# Nanobody design against a Mahella Asp23/Gls24 protein

The target was an Asp23/Gls24 family envelope stress response protein from Mahella, possibly a single domain of it. The site comprised several strands, including one near the C-terminus, with neighbouring loops and the start of a helix. All structures and binding effects here were predicted by computation, and none was measured.

Target sequence: MDIVNELGKIRIADEVIARIAGISASQCNGIVGMASKRATDGIVELLGMENVTKGIRVNNKEDQLTIDLYVVIKFGMSIEQTAQAVMDKVRHDMKELTGLEPTTVNVIVEGIEF

Starting nanobody: QVQLQESGGGLVQAGGSLRLSCAASGHTSSIKLTGWFRQAPGKEREFVGAIIWSEDDASYADSVKDRFTISRDNAKNTVYLEMNNLKPEDTAVYYCAANRRRGPVSIFGGGYDYWGQGTQVTVSS

In silico complex, binder last:
């Protein structure tokens, strides 16, 4: 994703976008962590912060920036309210840190931590 | 081994109530967590709620929050799902599942150790 200004061009790698999104989501109340989906056995794997980007999918095509976040939510929390807070936090931090405004932010709840 | 049996399903008018039971037998001291799931025809199985046996704490899917209550009777090794203000959208086969471990589990039910056979709940408009 490129940002052009009067001085030149800033290129932001998808990995940086994914890391910002993952860190932002992890700071939200009710998020246990990012998930590594294992569809065949249904076991949800929590990712450490060094691997947070494995729970993030960034799609950057035709000036459309889509961010998919795969998360595990804490027991007892509202799924909808927690997901909305993640969307808001990710959009806010992305704009603050990079100036980019994601077109779409999706939160995919993979599981609940008990 | 643990065996689970749901009961209490049936036909009810919208706005009505039902209480489902999930009776556990066998090595029930190993159970840490019981979850309720439901599956409507042609749809994927969805999480309804779950209860932690040691603490009697429950968590619910947003679609049933404030209408459904999960409780447990330790003496009978039975978990209940009390369903109030039922809607036609609640029509499904309801399953209970039990797990010997706490930890992250899929909201689709993958990874649970034991499953019941299911009980039909039908909510008429």
């Amino acid at each position: 994703m490129d940002i052009v200004n009067e001085l030149g061009k800033i290129r932001i790698a998808d990995e940086v976008i994914a890391r910002i999104a993952g860190i932002s989501a992890s700071q939200c109340n009710g998020i246990v962590g990012m998930a590594s989906k294992r569809a065949t056995d249904g076991i949800v794997e929590l990712l450490g912060m060094e691997n947070v980007t494995k729970g993030i999918r960034v799609n950057n095509k035709e000036d459309q920036l889509t961010i998919d976040l795969y998360v595990v939510i804490k027991f007892g929390m509202s799924i909808e309210q927690t997901a909305q807070a993640v969307m808001d936090k990710v959009r806010h931090d992305m704009k603050e840190l990079t100036g980019l405004e994601p077109t779409t932010v999706n939160v995919i709840v993979e599981g609940i931590e008990f | 081994q643990v065996q689970l049996q749901e009961s209490g399903g049936g036909l009810v008018q919208a706005g009505g109530s039902l209480r489902l039971s999930c009776a556990a037998s066998g090595h029930t001291s190993s159970i840490k967590l019981t979850g309720w799931f439901r599956q409507a025809p042609g749809k994927e199985r969805e999480f309804v709620g779950a209860i932690i046996w040691s603490e009697d704490d429950a968590s619910y899917a947003d679609s049933v929050k404030d209408r459904f209550t999960i409780s447990r009777d330790n003496a009978k090794n039975t978990v209940y799902l009390e369903m109030n203000n039922l809607k036609p959208e609640d029509t499904a086969v309801y399953y209970c599942a039990a797990n010997r471990r706490r930890g992250p589990v899929s909201i689709f039910g993958g990874g649970y150790d034991y499953w019941g056979q299911g009980t039909q709940v039908t909510v008429s408009s």

Numbering is sequential along each chain rather than by an antibody scheme. Swaps were always in the nanobody, and each variant was built on and compared with the template, the best design up to that point.

## 1. F108→Q

F108, in CDR3, had no steady contact with the target. The swap was predicted to weaken binding. No reliable pose emerged, which the contacts did not explain.

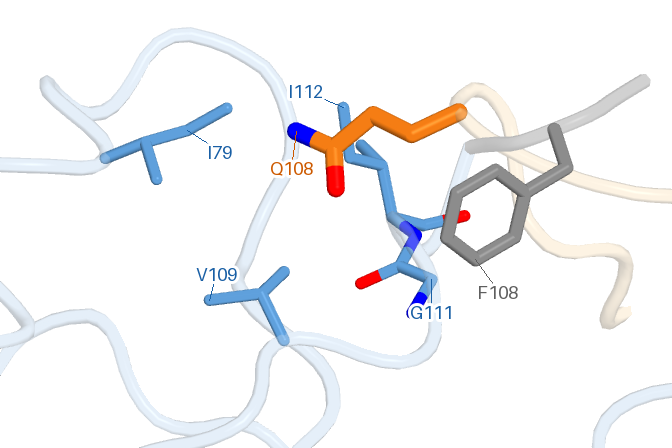
F108→Q overlaid on the template's pose near target I79, V109, G111 and I112, with the old side chain gray, the new one orange and the target blue. These views use one predicted model apiece and draw its polar contacts as dashes; some don't hold up in repeat predictions, and the text doesn't count them.

## 2. P104→G/S106→T/G110→F/G111→T

In CDR3, P104 rested against target V44, L46, V72 and E113, while S106, G110 and G111 only grazed the area around target G42. The predicted effect was negative, and the pose became uncertain. Glycine at 104 may have left a hydrophobic patch uncovered, though any of the swaps could have contributed.

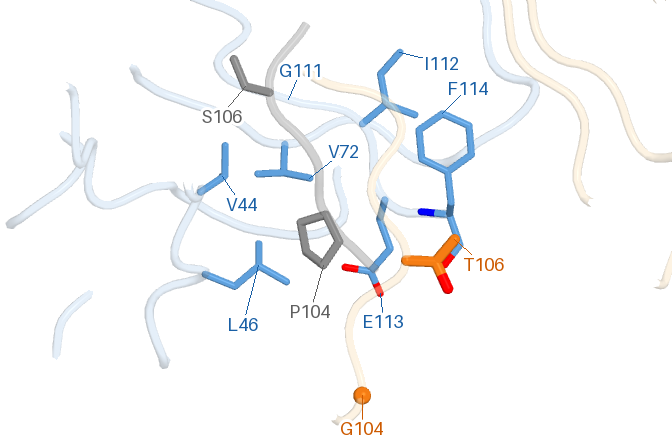
P104→G/S106→T overlaid on the template's pose near target V44, L46, V72 and E113.

## 3. A58→T/P104→I

A58, in CDR2, brushed target F75, and P104 lay on the patch around target V44. The pair was predicted to boost binding and became the template. I104 kept proline's partners, T58 lightly touched target F75 and G76, and nanobody D57 stopped packing against target F75. Isoleucine plausibly filled the patch better, but its effect was not isolated.

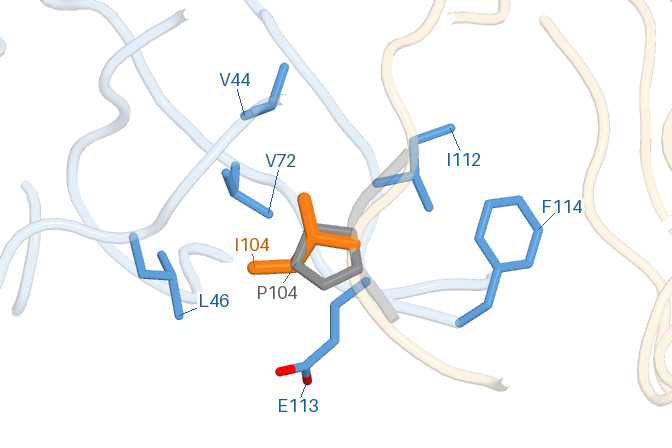
P104→I beside target V44, L46, V72 and E113.

## 4. V105→N

V105, in CDR3, made a backbone-to-backbone hydrogen bond with target I112 and leaned on target F114. The swap was predicted to be neutral and was not kept. Asparagine preserved both contacts, suggesting that the backbone mattered more here than a hydrophobic side chain.

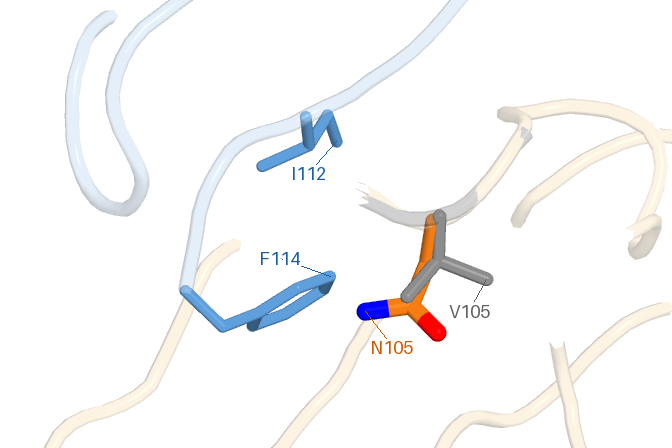
V105→N beside target I112 and F114.

## 5. D57→P/S59→D

In CDR2, D57 grazed target F75, while S59 sat against that ring and hydrogen-bonded to the backbone of target G76. Predicted binding was essentially unchanged, and the template stayed. Both new residues packed against target F75, and D59 contacted target G76 and kept the hydrogen bond. Another small polar residue could apparently do serine's job.

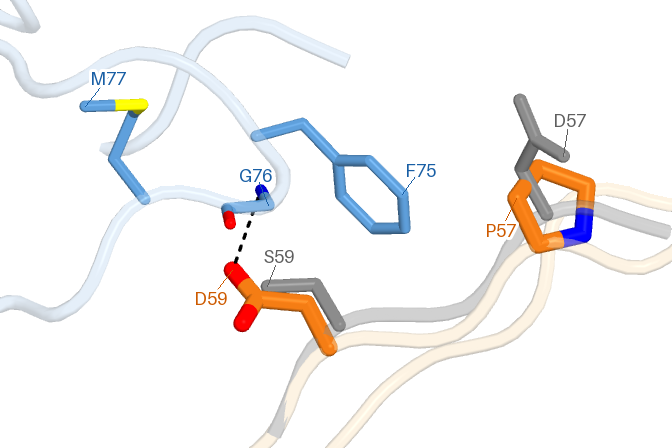
D57→P/S59→D beside target F75, G76 and M77.

## 6. S106→G/I107→P

S106 had only glancing contacts. I107, also in CDR3, lay against target E110 and I112 and shared a backbone hydrogen bond with target E110. This variant was predicted to diminish binding sharply, and it gave no dependable pose. Proline lacks an amide hydrogen and restricts the backbone, so it may have broken the pairing with the target strand.

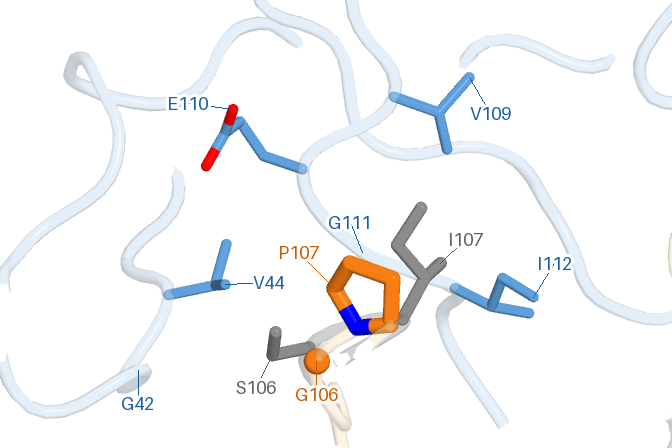
S106→G/I107→P near target V44, V109, E110 and I112.

## 7. L33→I/A50→N/S59→T/R102→G

L33 (CDR1), A50 (CDR2) and R102 (CDR3) surrounded target F114, while S59 contacted target F75 and G76. The set was predicted to be strongly deleterious. The pose was uncertain, perhaps because so much of the pocket around target F114 changed at once.

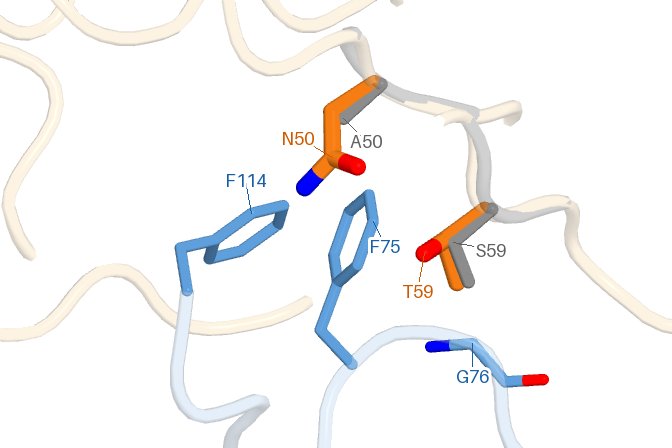
A50→N/S59→T overlaid on the template's pose near target F75, G76 and F114.

## 8. I52→P

I52, in CDR2, sat against target F75. Proline was predicted to weaken binding. It still reached the ring, but nanobody S59 lost its hydrogen bond to target G76, suggesting that the rigid residue had shifted CDR2.

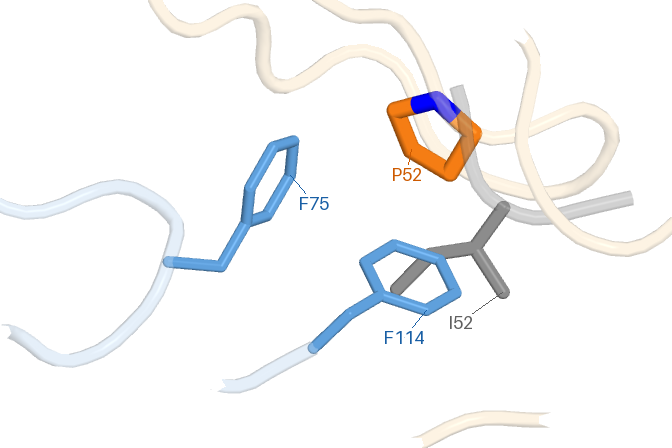
I52→P beside target F75 and F114.

## 9. I107→L

I107 contacted target E110 and I112 and was hydrogen-bonded backbone to backbone with the former. Leucine was predicted to strengthen binding and was carried forward. It kept the hydrogen bond and packed against target V109, G111 and I112, while nanobody L33 and A50 gained contact with target F75. Moving the branch point away from the backbone probably gave a better fit along the strand.

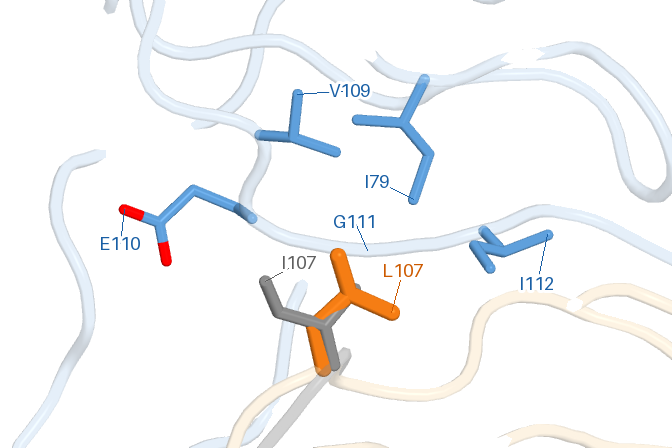
I107→L beside target I79, V109, G111 and I112.

## 10. S59→G/G103→L/V105→N/L107→H

S59 touched target F75. G103, V105 and L107 formed a ladder of backbone hydrogen bonds with target F114, I112 and E110, respectively. The predicted effect was strongly negative, with no trustworthy pose. Since V105→N alone had been tolerated, likelier causes were crowding at 103, a polar ring at 107 or the lost side chain at 59.

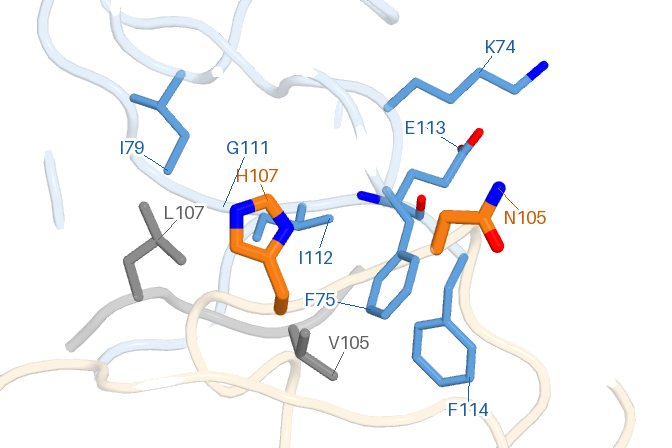
V105→N/L107→H overlaid on the template's pose near target I79, I112 and F114.

## 11. S54→N/N99→A/S106→G/F108→Q

S54 (CDR2) and N99 (CDR3) had no steady target contacts, S106 skimmed the surface, and F108 now rested on target R38. The combination was predicted to boost binding greatly and became the template.

Q108 hydrogen-bonded to target K37, nanobody K32 gained contact with target F114, and I104 reached target E45. N54 and A99 remained off the interface, and G106 only brushed it. F108→Q alone had been predicted to weaken binding in variant 1, so any benefit from it apparently depended on its surroundings. CDR3 may have settled into a better shape, but no single swap could be credited.

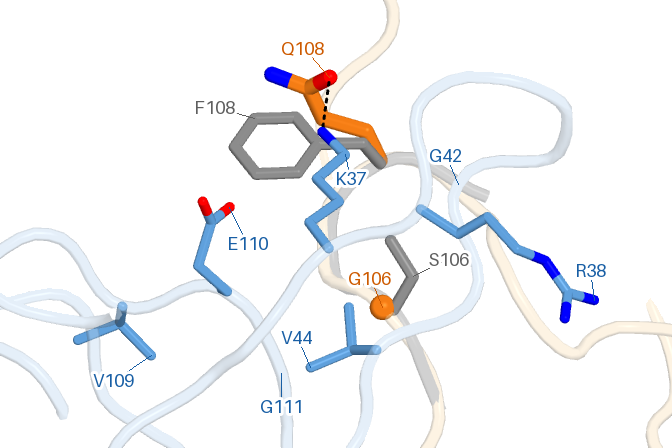
S106→G/F108→Q near target K37, R38, V44 and E110.

## 12. G103→W

G103 formed a backbone hydrogen bond with target F114. Tryptophan was predicted to weaken binding severely, and the model found no convincing pose. As with leucine in variant 10, the loop may have lacked room for a large side chain or needed backbone angles that favor glycine.

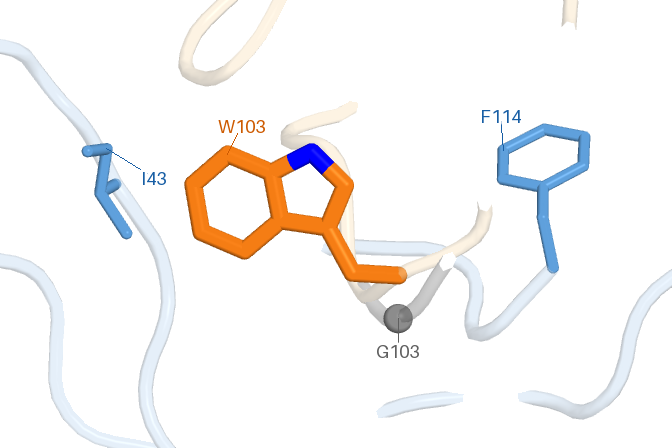
G103→W near target I43 and F114.

## 13. L107→Y/G111→L

L107 lay along target V109, E110 and I112, and nanobody G111, in CDR3, grazed target I43. The pair was predicted to be highly deleterious. No reliable pose remained. Tyrosine may have fitted poorly where leucine had sat, or the added bulk at 111 may have distorted the loop.

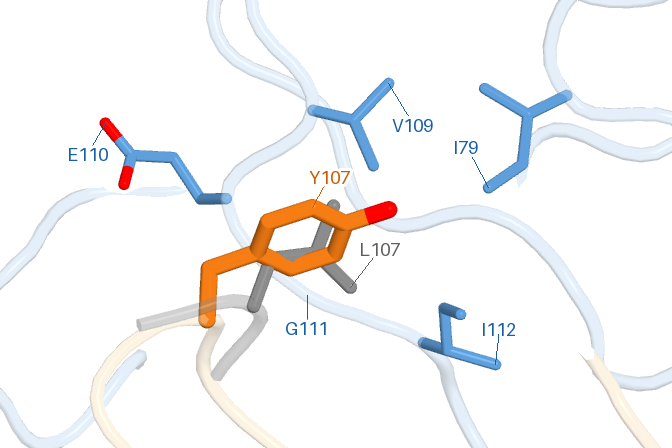
L107→Y beside target I79, V109, E110 and I112.

## 14. D56→G/I104→P/G106→S/Q108→S

D56, in CDR2, was off the interface. I104 covered the patch around target V44, G106 touched the surface lightly, and Q108 hydrogen-bonded to target K37. These swaps were predicted to diminish binding.

S108 kept the hydrogen bond, but P104 no longer packed against target E45, L46 or G111. Nanobody V105 lost target F114, and L107 traded its packing on target E110 and I112 for target G111. Looser CDR3 packing was the likely cause, consistent with isoleucine suiting 104 better than proline.

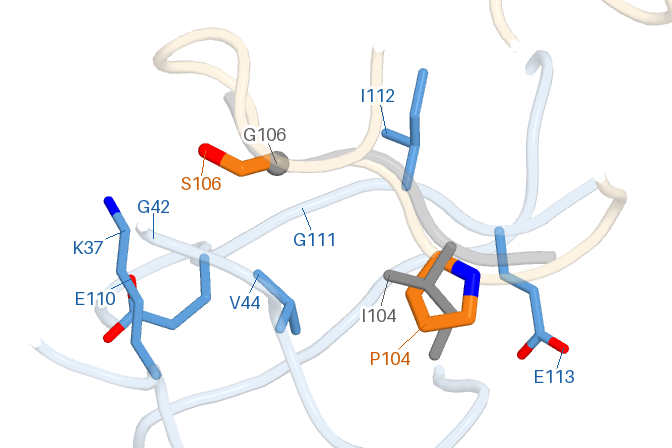
I104→P/G106→S near target K37, G42, V44 and E113.

## 15. L33→F/N54→S

L33 touched both target F75 and F114, while N54 had no steady contact. The predicted effect was negative. F33 still met both rings, but nanobody K32, A50 and I104 lost their contacts with target F114, F75 and E45, respectively. The larger side chain may have displaced its neighbours, although the return to serine could also have mattered.

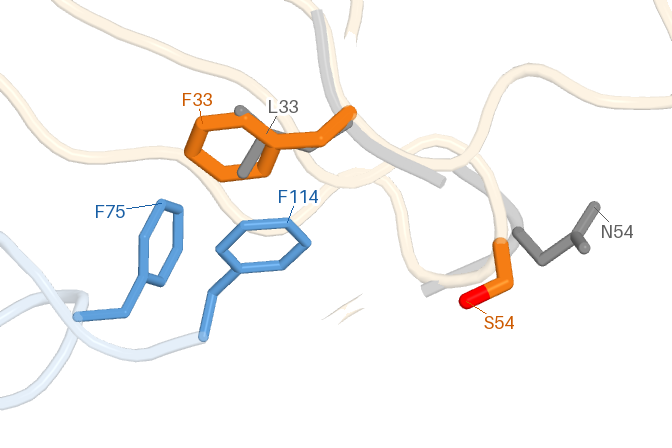
L33→F/N54→S with target F75 and F114.

## 16. R102→M/I104→L/V105→M/G106→Y

R102 and V105 flanked target F114, I104 covered the hydrophobic patch, and G106 skimmed target V44, E110 and G111. The set was predicted to weaken binding markedly and left the pose unresolved. Tyrosine in place of glycine may have crowded the strand pairing, but the swaps could not be separated.

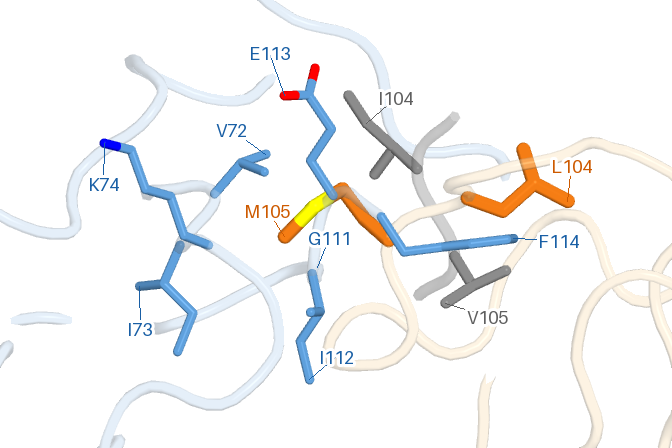
I104→L/V105→M overlaid on the template's pose near target V72, I112, E113 and F114.

## 17. A50→E/R101→L

A50 sat against target F75, and R101, in CDR3, grazed target F114. The predicted effect was strongly negative, without a dependable pose. Glutamate may have put charge and bulk into a tight, nonpolar space, in line with the asparagine of variant 7, though neither was tested alone.

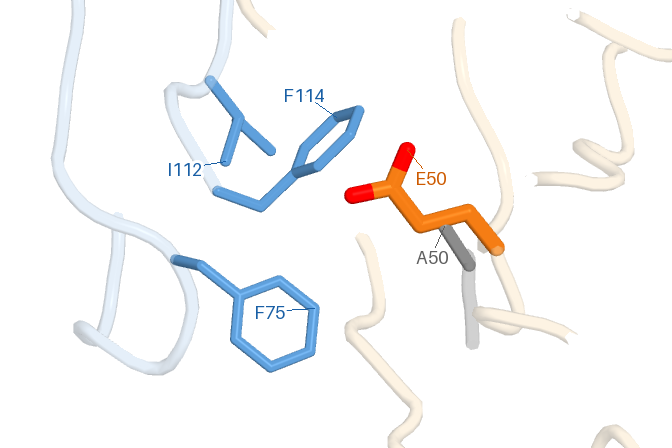
A50→E near target F75, I112 and F114.

## What the predictions favored

The best design was variant 11, carrying S54→N/A58→T/N99→A/P104→I/S106→G/I107→L/F108→Q. It was predicted to bind far better than the starting nanobody, with a confidently modelled interface.

Final nanobody: QVQLQESGGGLVQAGGSLRLSCAASGHTSSIKLTGWFRQAPGKEREFVGAIIWNEDDTSYADSVKDRFTISRDNAKNTVYLEMNNLKPEDTAVYYCAAARRRGIVGLQGGGYDYWGQGTQVTVSS

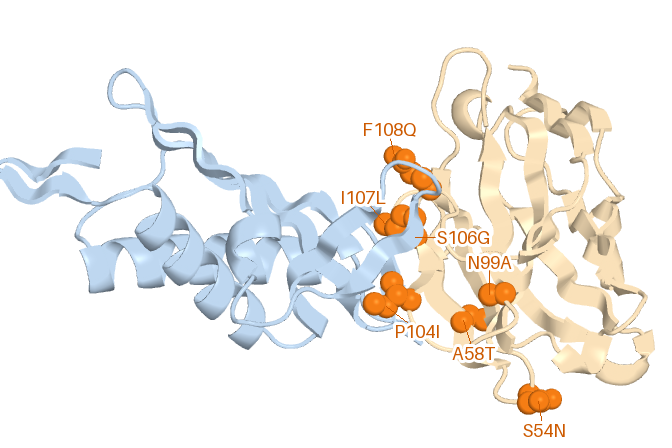
The whole final complex, with the target pale blue, the nanobody pale orange and side chains that differ from the start as orange spheres.

The predictions favored a CDR3 that paired with the target's C-terminal stretch through the backbones of positions 103, 105 and 107. Glycine suited 103, and either valine or asparagine served at 105. Aliphatic side chains did best beside this ladder: isoleucine at 104 over target V44, L46 and V72, and leucine at 107 along target V109 and I112. The best design also had glycine at 106 and glutamine at 108, the latter reaching target K37.

Target F75 and F114 were best enclosed by nanobody L33, A50 and I52, with K32 and R102 alongside. A small polar residue at 59 could hydrogen-bond to target G76. Framework F47 contacted target I112, and D62 hydrogen-bonded to target S78 and the backbone of target E80 despite their like charges at that glutamate, but neither position was varied.

The clearest things to avoid were tryptophan at 103 and proline at 52, each predicted to be deleterious alone. On weaker evidence from combined swaps, the predictions also disfavored proline or aromatic rings at 107, glycine or proline at 104, larger polar residues at 50, and added bulk at 33 or 106.